User: The target is protein archease from Pyrobaculum calidifontis.

Target sequence: MSCRKPANYRYGEHTADVLVQAFGCTLEEAFKNAAVALADLTYYSERVEPRMAKKVEVEYDDLEGLLFKWIDELLFLFDAEKFAWGRNIEVELRQGVGYRISATLHGEMYDINKHGFTGLIVKAMTFHMMEIKKVDDYWVLQYVVDI

Starting minibinder: SIEERYDRIKDLSVEEILELIKEARAVDEELGAKVLGRAFVLPMVDAIAAARAIAEDEGIPEEFREAARERLEFLKENFPRDYEKYLERVRAAQ

The two are predicted to dock like this:
């Protein structure tokens, strides 16, 4: 059964950075949608074919640090490994002493002619205005990236 | 190989990471920078340890050492509990 989240994600208005709110009926879905939102800042994620997969594992003691590590790792994959993930993302979140994400990102090497370019390049993840909260029956992951 | 060590970088010691950066850079500047970036996104205590070691190794170019100092300062300010865990690790090894 679906939840009352308003969307999978949305952007805030900024000139030197971008605020993202990612939503999910579960934390796992919210982290997935945070990754899709990040991709859509720079290219058109719906054009990405699942030609290869990359596995990502990140962990941290609290959810805020986990979100930071998640976005930071994704930025590295795009910037350094030239990997464009699509919307087919498998996220498993485990809670023990802290939190761990084990994820599989399906995508391919970035190709500007295929995947496009929005005109925005994300430079860095920040802790600015970061917020993680549960609203009724859904999660909100809010983060800001520098452009 | 460089690729094999890169893929298993979280299993490498700090010294092995330093050597990997130097070997990768000797092949190509972009490959060296890629290894550097991967070290910065390791699990938190390991990322702190790597950043400090890179910043302090005079065999590593100043551009990379400056990036490592900036990363280390960022991690120290924003993840103080992990920085303290790193210091505890250093003290326990002495």
């Amino acid at each position: 059964m679906s939840c009352r989240k308003p969307a999978n994600y949305r952007y805030g208005e900024h000139t030197a950075d971008v605020l993202v709110q990612a939503f999910g009926c579960t934390l796992e879905e919210a982290f997935k949608n945070a990754a899709v939102a990040l991709a859509d800042l720079t290219y058109y994620s719906e054009r990405v074919e699942p030609r290869m997969a990359k596995k990502v594992e990140v962990e941290y003691d609290d959810l805020e640090g986990l979100l930071f590590k998640w976005i930071d790792e994704l930025l590295f994959l795009f910037d350094a490994e030239k990997f464009a993930w699509g919307r087919n993302i498998e996220v498993e979140l485990r809670q023990g002493v802290g939190y761990r994400i084990s994820a599989t990102l399906h995508g391919e090497m970035y190709d500007i002619n295929k995947h496009g370019f929005t005109g925005l390049i994300v430079k860095a993840m920040t802790f600015h205005m970061m917020e993680i909260k549960k609203v009724d029956d859904y999660w909100v992951l809010q983060y800001v990236v520098d452009i | 190989s460089i690729e094999e060590r890169y893929d298993r970088i979280k299993d490498l010691s700090v010294e092995e990471i330093l050597e990997l950066i130097k070997e990768a850079r000797a092949v190509d500047e972009e490959l060296g920078a890629k290894v550097l970036g991967r070290a910065f996104v390791l699990p938190m205590v390991d990322a702190i340890a790597a950043a400090r070691a890179i910043a302090e190794d005079e065999g590593i170019p100043e551009e990379f050492r400056e990036a490592a100092r900036e990363r280390l300062e960022f991690l120290k300010e924003n993840f103080p509990r992990d920085y303290e865990k790193y210091l505890e690790r250093v003290r326990a090894a002495q």

Model: All structures and binding effects here are computed predictions, and none has been tested by experiment.

User: What does R38W/N78M do to the binder?

Model: It is predicted to weaken binding, so the starting sequence remains the working design. Binder R38 forms salt bridges with target E73 and E81 and rests against F76. Tryptophan covers that patch and hydrogen-bonds to E81, but has no charge to complement the glutamates. Meanwhile, M78 loses most of N78's contact with target F127. Either loss could outweigh the polar contacts gained elsewhere.

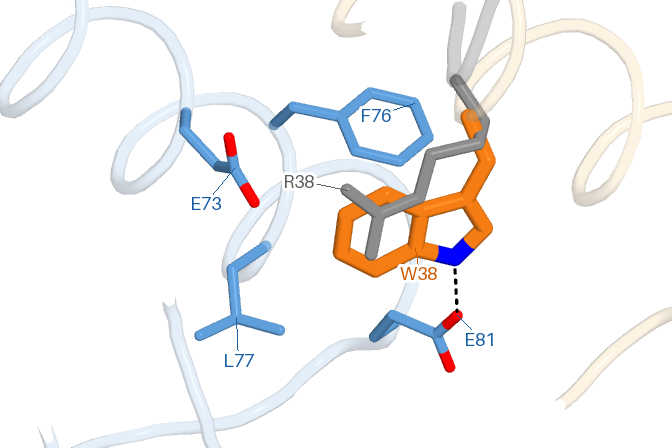
R38W, with the old side chain in gray, the new in orange, and target E73, F76, L77 and E81 in blue. The close-ups each come from a single predicted structure, whose polar contacts are dashed; the text follows the consensus of the predictions, so the two can differ.

User: What about R38H/V41K?

Model: Predicted binding weakens sharply, and the mutant cannot be placed reliably on the target. In the working design, R38 and V41 both touch target F76 from helix 3. Histidine, shorter and mostly neutral, probably gives up the salt bridges, while lysine brings charge to a hydrophobic contact.

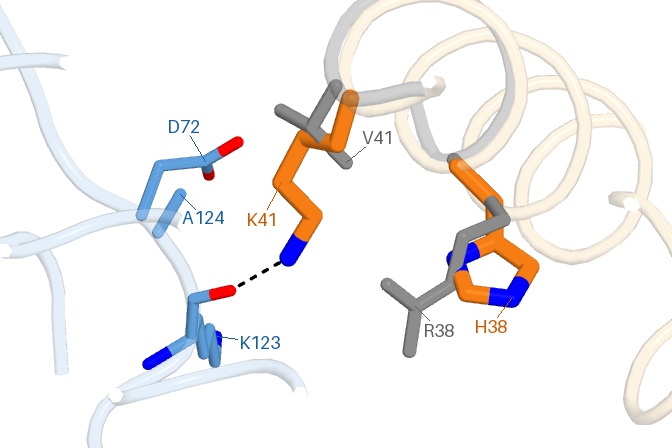
R38H and V41K with target D72, K123 and A124, the old binder overlaid on the new pose.

User: How does M44R/A50V/D82E/K85E fare?

Model: This mutant is expected to weaken binding. It docks differently, with binder position 44 leaving target Y60 and K69 for a salt bridge to E13. On helix 6, D82's hydrogen bond to target Y60 and K85's salt bridge to target D61 both disappear, the latter plausibly through charge reversal. Position 50 makes no consistent contact either way.

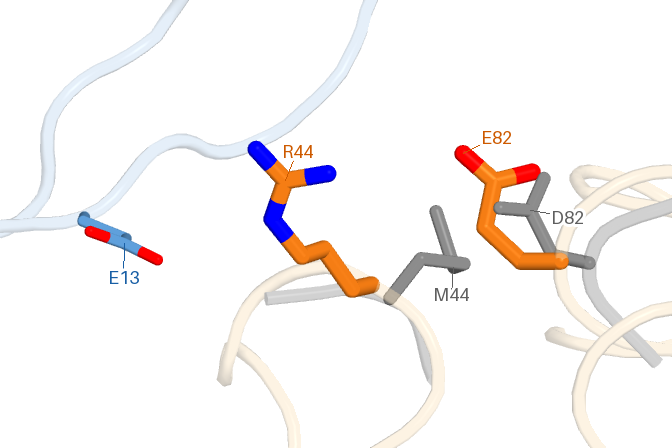
M44R and D82E with target E13, the old binder overlaid on the new pose.

User: And P43Y/F79I?

Model: Much weaker binding is predicted, with no dependable arrangement of the complex. Both are binder loop positions: P43 only grazes target K69, whereas F79 nestles against target Y60, F68 and F127. Removing a ring from that aromatic cluster may be costly, but so may replacing a rigid proline with bulky tyrosine.

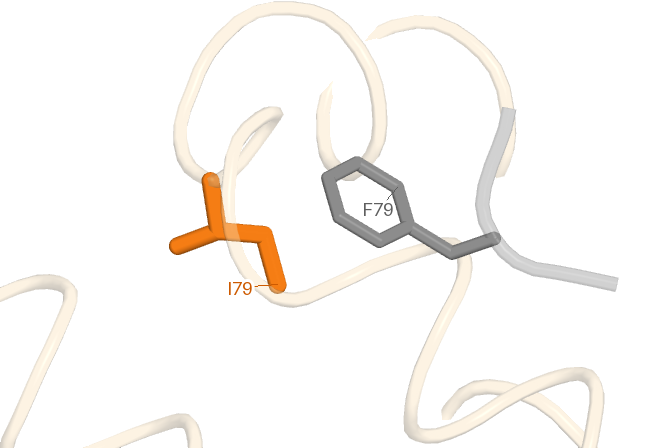
F79I, the old binder overlaid on the new pose, with no target residue near enough to draw.

User: What happens with F74M/R81K?

Model: The pair is predicted to strengthen binding and becomes the working design. On helix 5, F74 touches target F68 and F127, while M74 keeps only F68. K81 drops R81's salt bridge to target D62. Flexible methionine might fit more comfortably, but the contacts do not explain the gain.

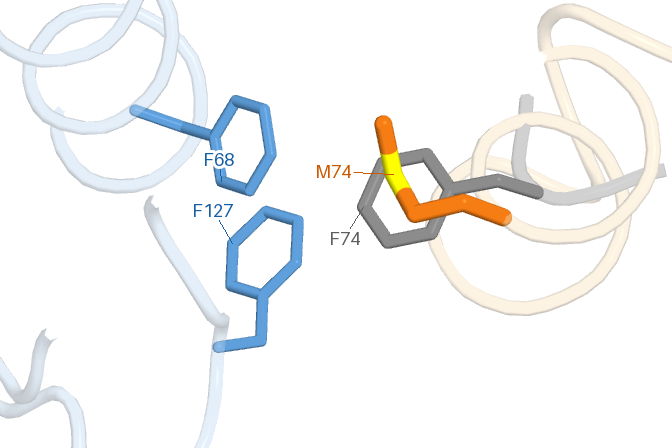
F74M beside target F68 and F127.

User: What does E30N/F79Q do on that background?

Model: It greatly weakens predicted binding. Binder Q79 abandons the aromatic cluster and hydrogen-bonds to the backbone of target D61. The binder sits differently, with position 30 moving from the edge of target K82 to lie against K123. A polar amide probably substitutes poorly for phenylalanine, though the two mutations are not separated.

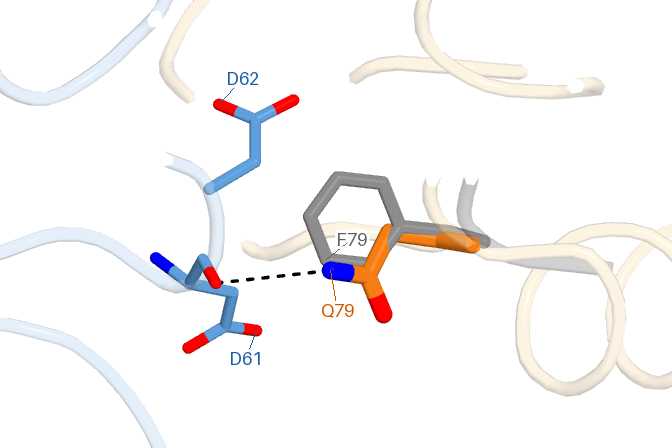
F79Q with target D61 and D62, the old binder overlaid on the new pose.

User: How about R38V/N78T?

Model: Binding is expected to be far weaker, and the new contacts are uncertain. Valine cannot reproduce binder R38's salt bridge to target E73, and threonine may meet target F127 differently from N78. Both replacements also branch near the backbone, which helices tend to disfavor.

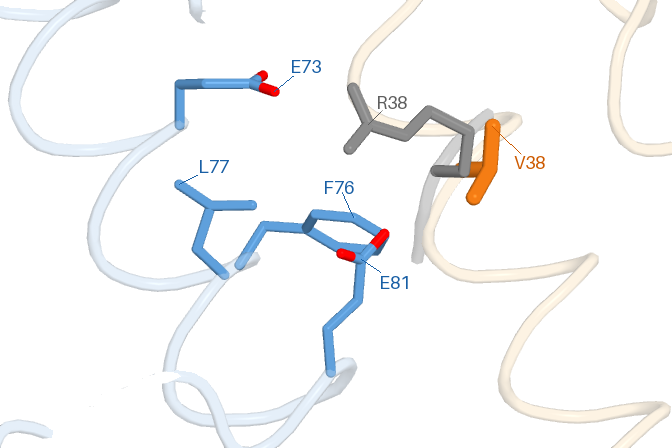
R38V with target E73, F76, L77 and E81.

User: What comes of G37A/L42Y/N78R/F79V?

Model: The prediction is a large loss of binding, without a trustworthy docking position. In the working design, G37 skims target F76, L42's backbone hydrogen-bonds to target K69, and N78 and F79 share target F127. Larger side chains at 37, 42 and 78 could crowd the interface, but no single mutation can be blamed.

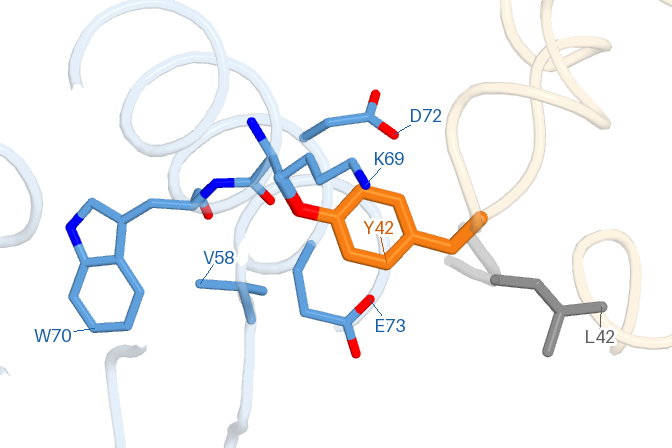
L42Y with target V58, K69, W70, D72 and E73.

User: And R71N/N78I/F79W/D82L?

Model: Together they weaken modeled binding severely and leave the binder's placement unresolved. Asparagine lacks the charge behind binder R71's salt bridge to target D72, and leucine's side chain cannot hydrogen-bond to target Y60 as D82 does. The other two mutations may upset the fit around target F127.

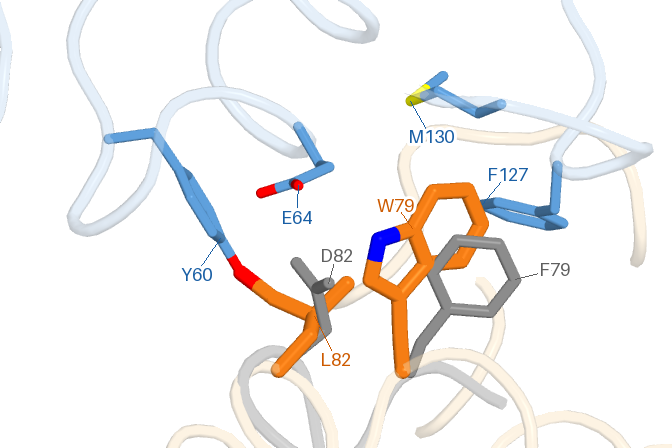
F79W and D82L with target Y60, E64, F127 and M130, the old binder overlaid on the new pose.

User: What is the effect of R71H/F79L?

Model: This mutant is predicted to bind much more weakly, and no reliable complex emerges. Histidine probably cannot sustain binder R71's pairing with target D72. Leucine keeps position 79 hydrophobic but lacks the flat ring that meets the target's aromatics. Either change could contribute.

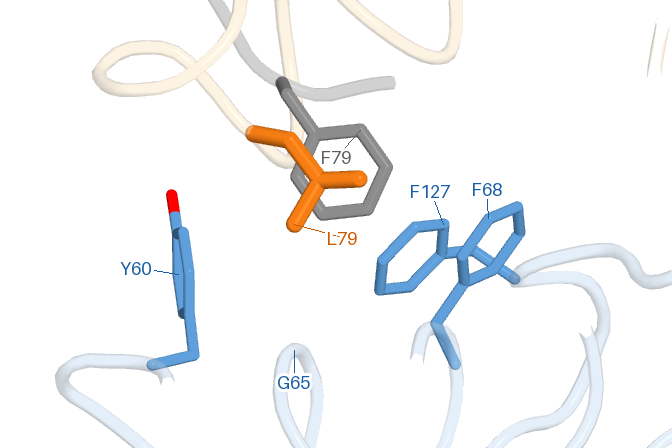
F79L with target Y60, G65, F68 and F127.

User: How does V41K/F79I compare with the working design?

Model: Computed binding weakens. Binder I79 still reaches target Y60, F68 and F127. V41, however, contacts target K69, D72 and F76, whereas K41 turns to L75, V122 and K123 and forms a salt bridge with D79. The binder shifts, gaining some contacts but losing R38's bridge to target E73 and the hold of Y6 and K34 on target E81. Lysine may be drawing it out of register.

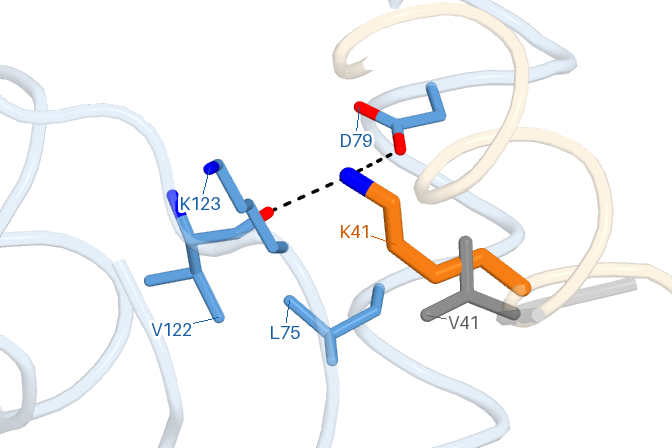
V41K with target L75, D79, V122 and K123, the old binder overlaid on the new pose.

User: What about V41T/E56D?

Model: Predicted binding strengthens greatly, and both mutations join the working design. Binder T41 keeps valine's backbone hydrogen bond to target K69 and its contact with F76, though it no longer lies against D72. Threonine resembles valine in shape, and its hydroxyl may suit these charged surroundings. Position 56 has no lasting contact before or after, so no new interaction accounts for the gain, and neither mutation earns sole credit.

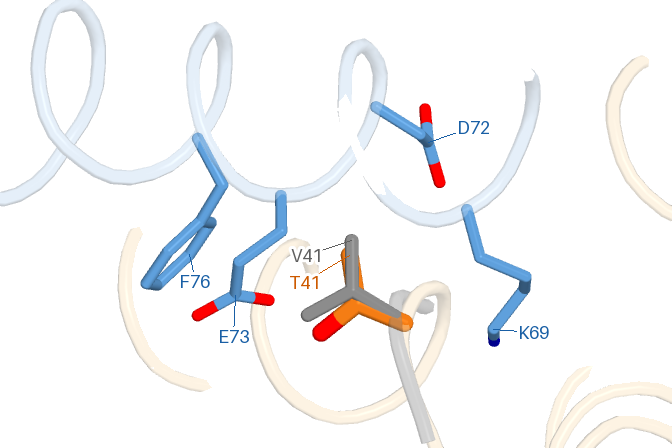
V41T with target K69, D72, E73 and F76.

User: What happens with R38F/M74I/N78F/D82Y?

Model: Binding is predicted to weaken markedly, and the binder's position becomes uncertain. Phenylalanine removes the charge that R38 offers target E73. The other mutations alter the binder residues meeting target F68, F127 and Y60, where added rings may not fit.

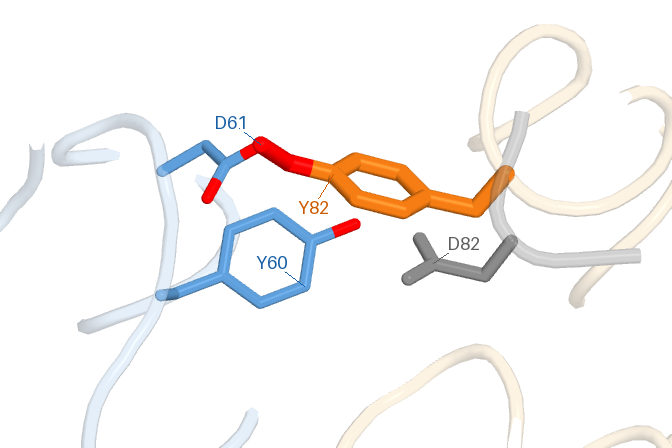
D82Y beside target Y60 and D61.

User: And D56E/M74D?

Model: A steep drop in binding is expected. Binder M74 sits against target F68, but the shorter, charged aspartate hardly reaches that ring, a plausible cause. Restoring E56 changes no direct contact, although an indirect effect cannot be excluded.

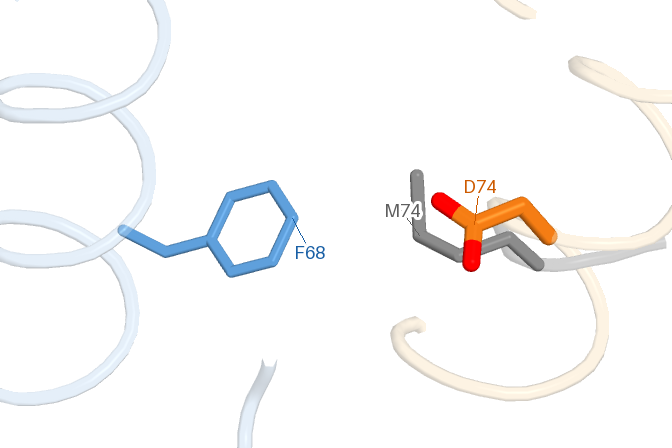
M74D beside target F68.

User: How does E15D/R25H/P43S/E63D fare?

Model: It is predicted to strengthen binding, so all four mutations carry forward. Binder S43 only brushes target K69, as proline does, and positions 15, 25 and 63 make no regular target contact in either form. Serine might relax the loop, but the contacts leave the improvement unexplained.

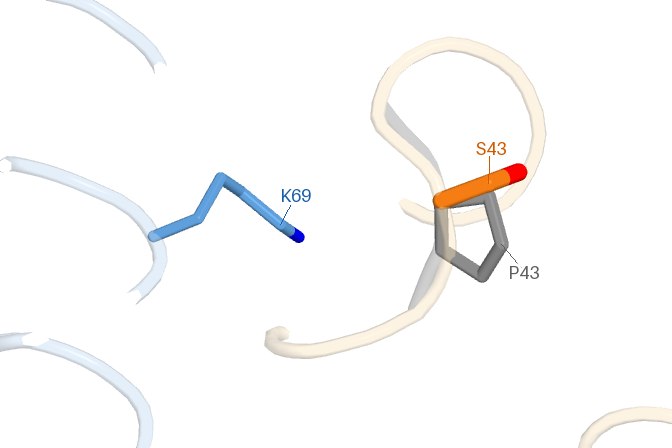
P43S beside target K69.

User: What does A67R/F79H do?

Model: Modeled binding becomes far weaker, with no credible docking arrangement. Histidine keeps a ring at binder position 79 but is more polar, which may suit target Y60, F68 and F127 poorly. Binder A67 has no stable target contact, yet a large arginine there could disturb helix 5.

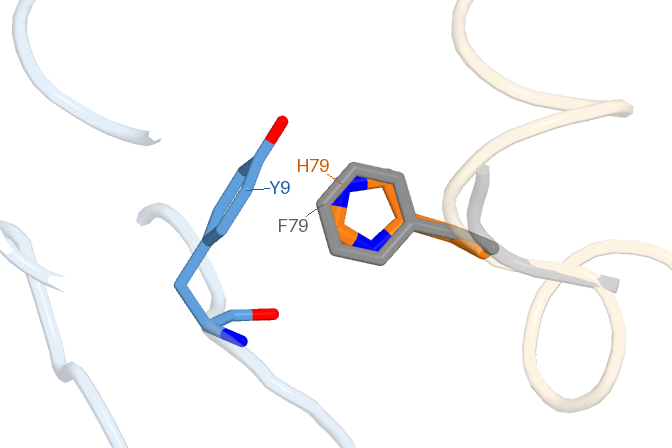
F79H with target Y9, the old binder overlaid on the new pose.

User: What about R38K/F79V?

Model: Predicted binding is essentially unchanged, and the working design stays. Binder K38 retains target F76 but loses the E73 salt bridge, while V79 touches only F127 of the aromatic cluster. New contacts from binder Y6 to target F76 and binder M44 to target F68 may compensate. Neither R38 nor F79 therefore appears indispensable here.

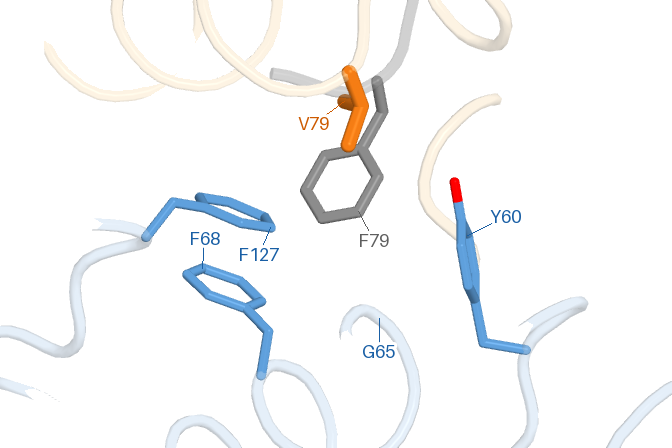
F79V with target Y60, G65, F68 and F127.

User: Which design is best overall?

Model: The one carrying E15D/R25H/V41T/P43S/E56D/E63D/F74M/R81K. It is predicted to bind far more strongly than the start, with a confidently modeled interface.

Final sequence: SIEERYDRIKDLSVDEILELIKEAHAVDEELGAKVLGRAFTLSMVDAIAAARAIADDEGIPEDFREAARERLEMLKENFPKDYEKYLERVRAAQ

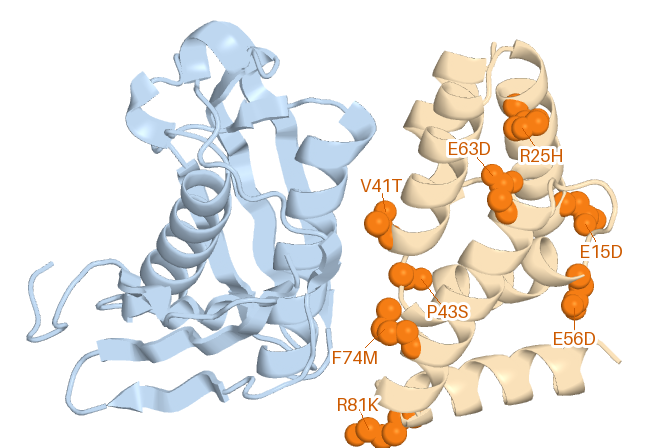
The final complex, with the target pale blue, the binder pale orange and side chains that differ from the start as orange spheres.

User: What does this target want from a binder?

Model: The predictions favor hydrophobic cover for target Y60, F68 and F127, supplied by binder M44, M74 and F79 and flanked by the small polar N78 and D82. They also favor complementary charges: binder R38 with target E73, R71 with D72, and E30 with K82. Binder Y6 and K34 engage target E81. A compact threonine at binder 41 suits target F76, while backbone hydrogen bonds from binder 41 and 42 hold target K69.

The predictions disfavor mutants that remove positive charge at 38 or 71, put lysine at 41 or aspartate at 74, make 79 polar, or replace N78 or D82. Since every mutant combines several mutations, these preferences remain inferences.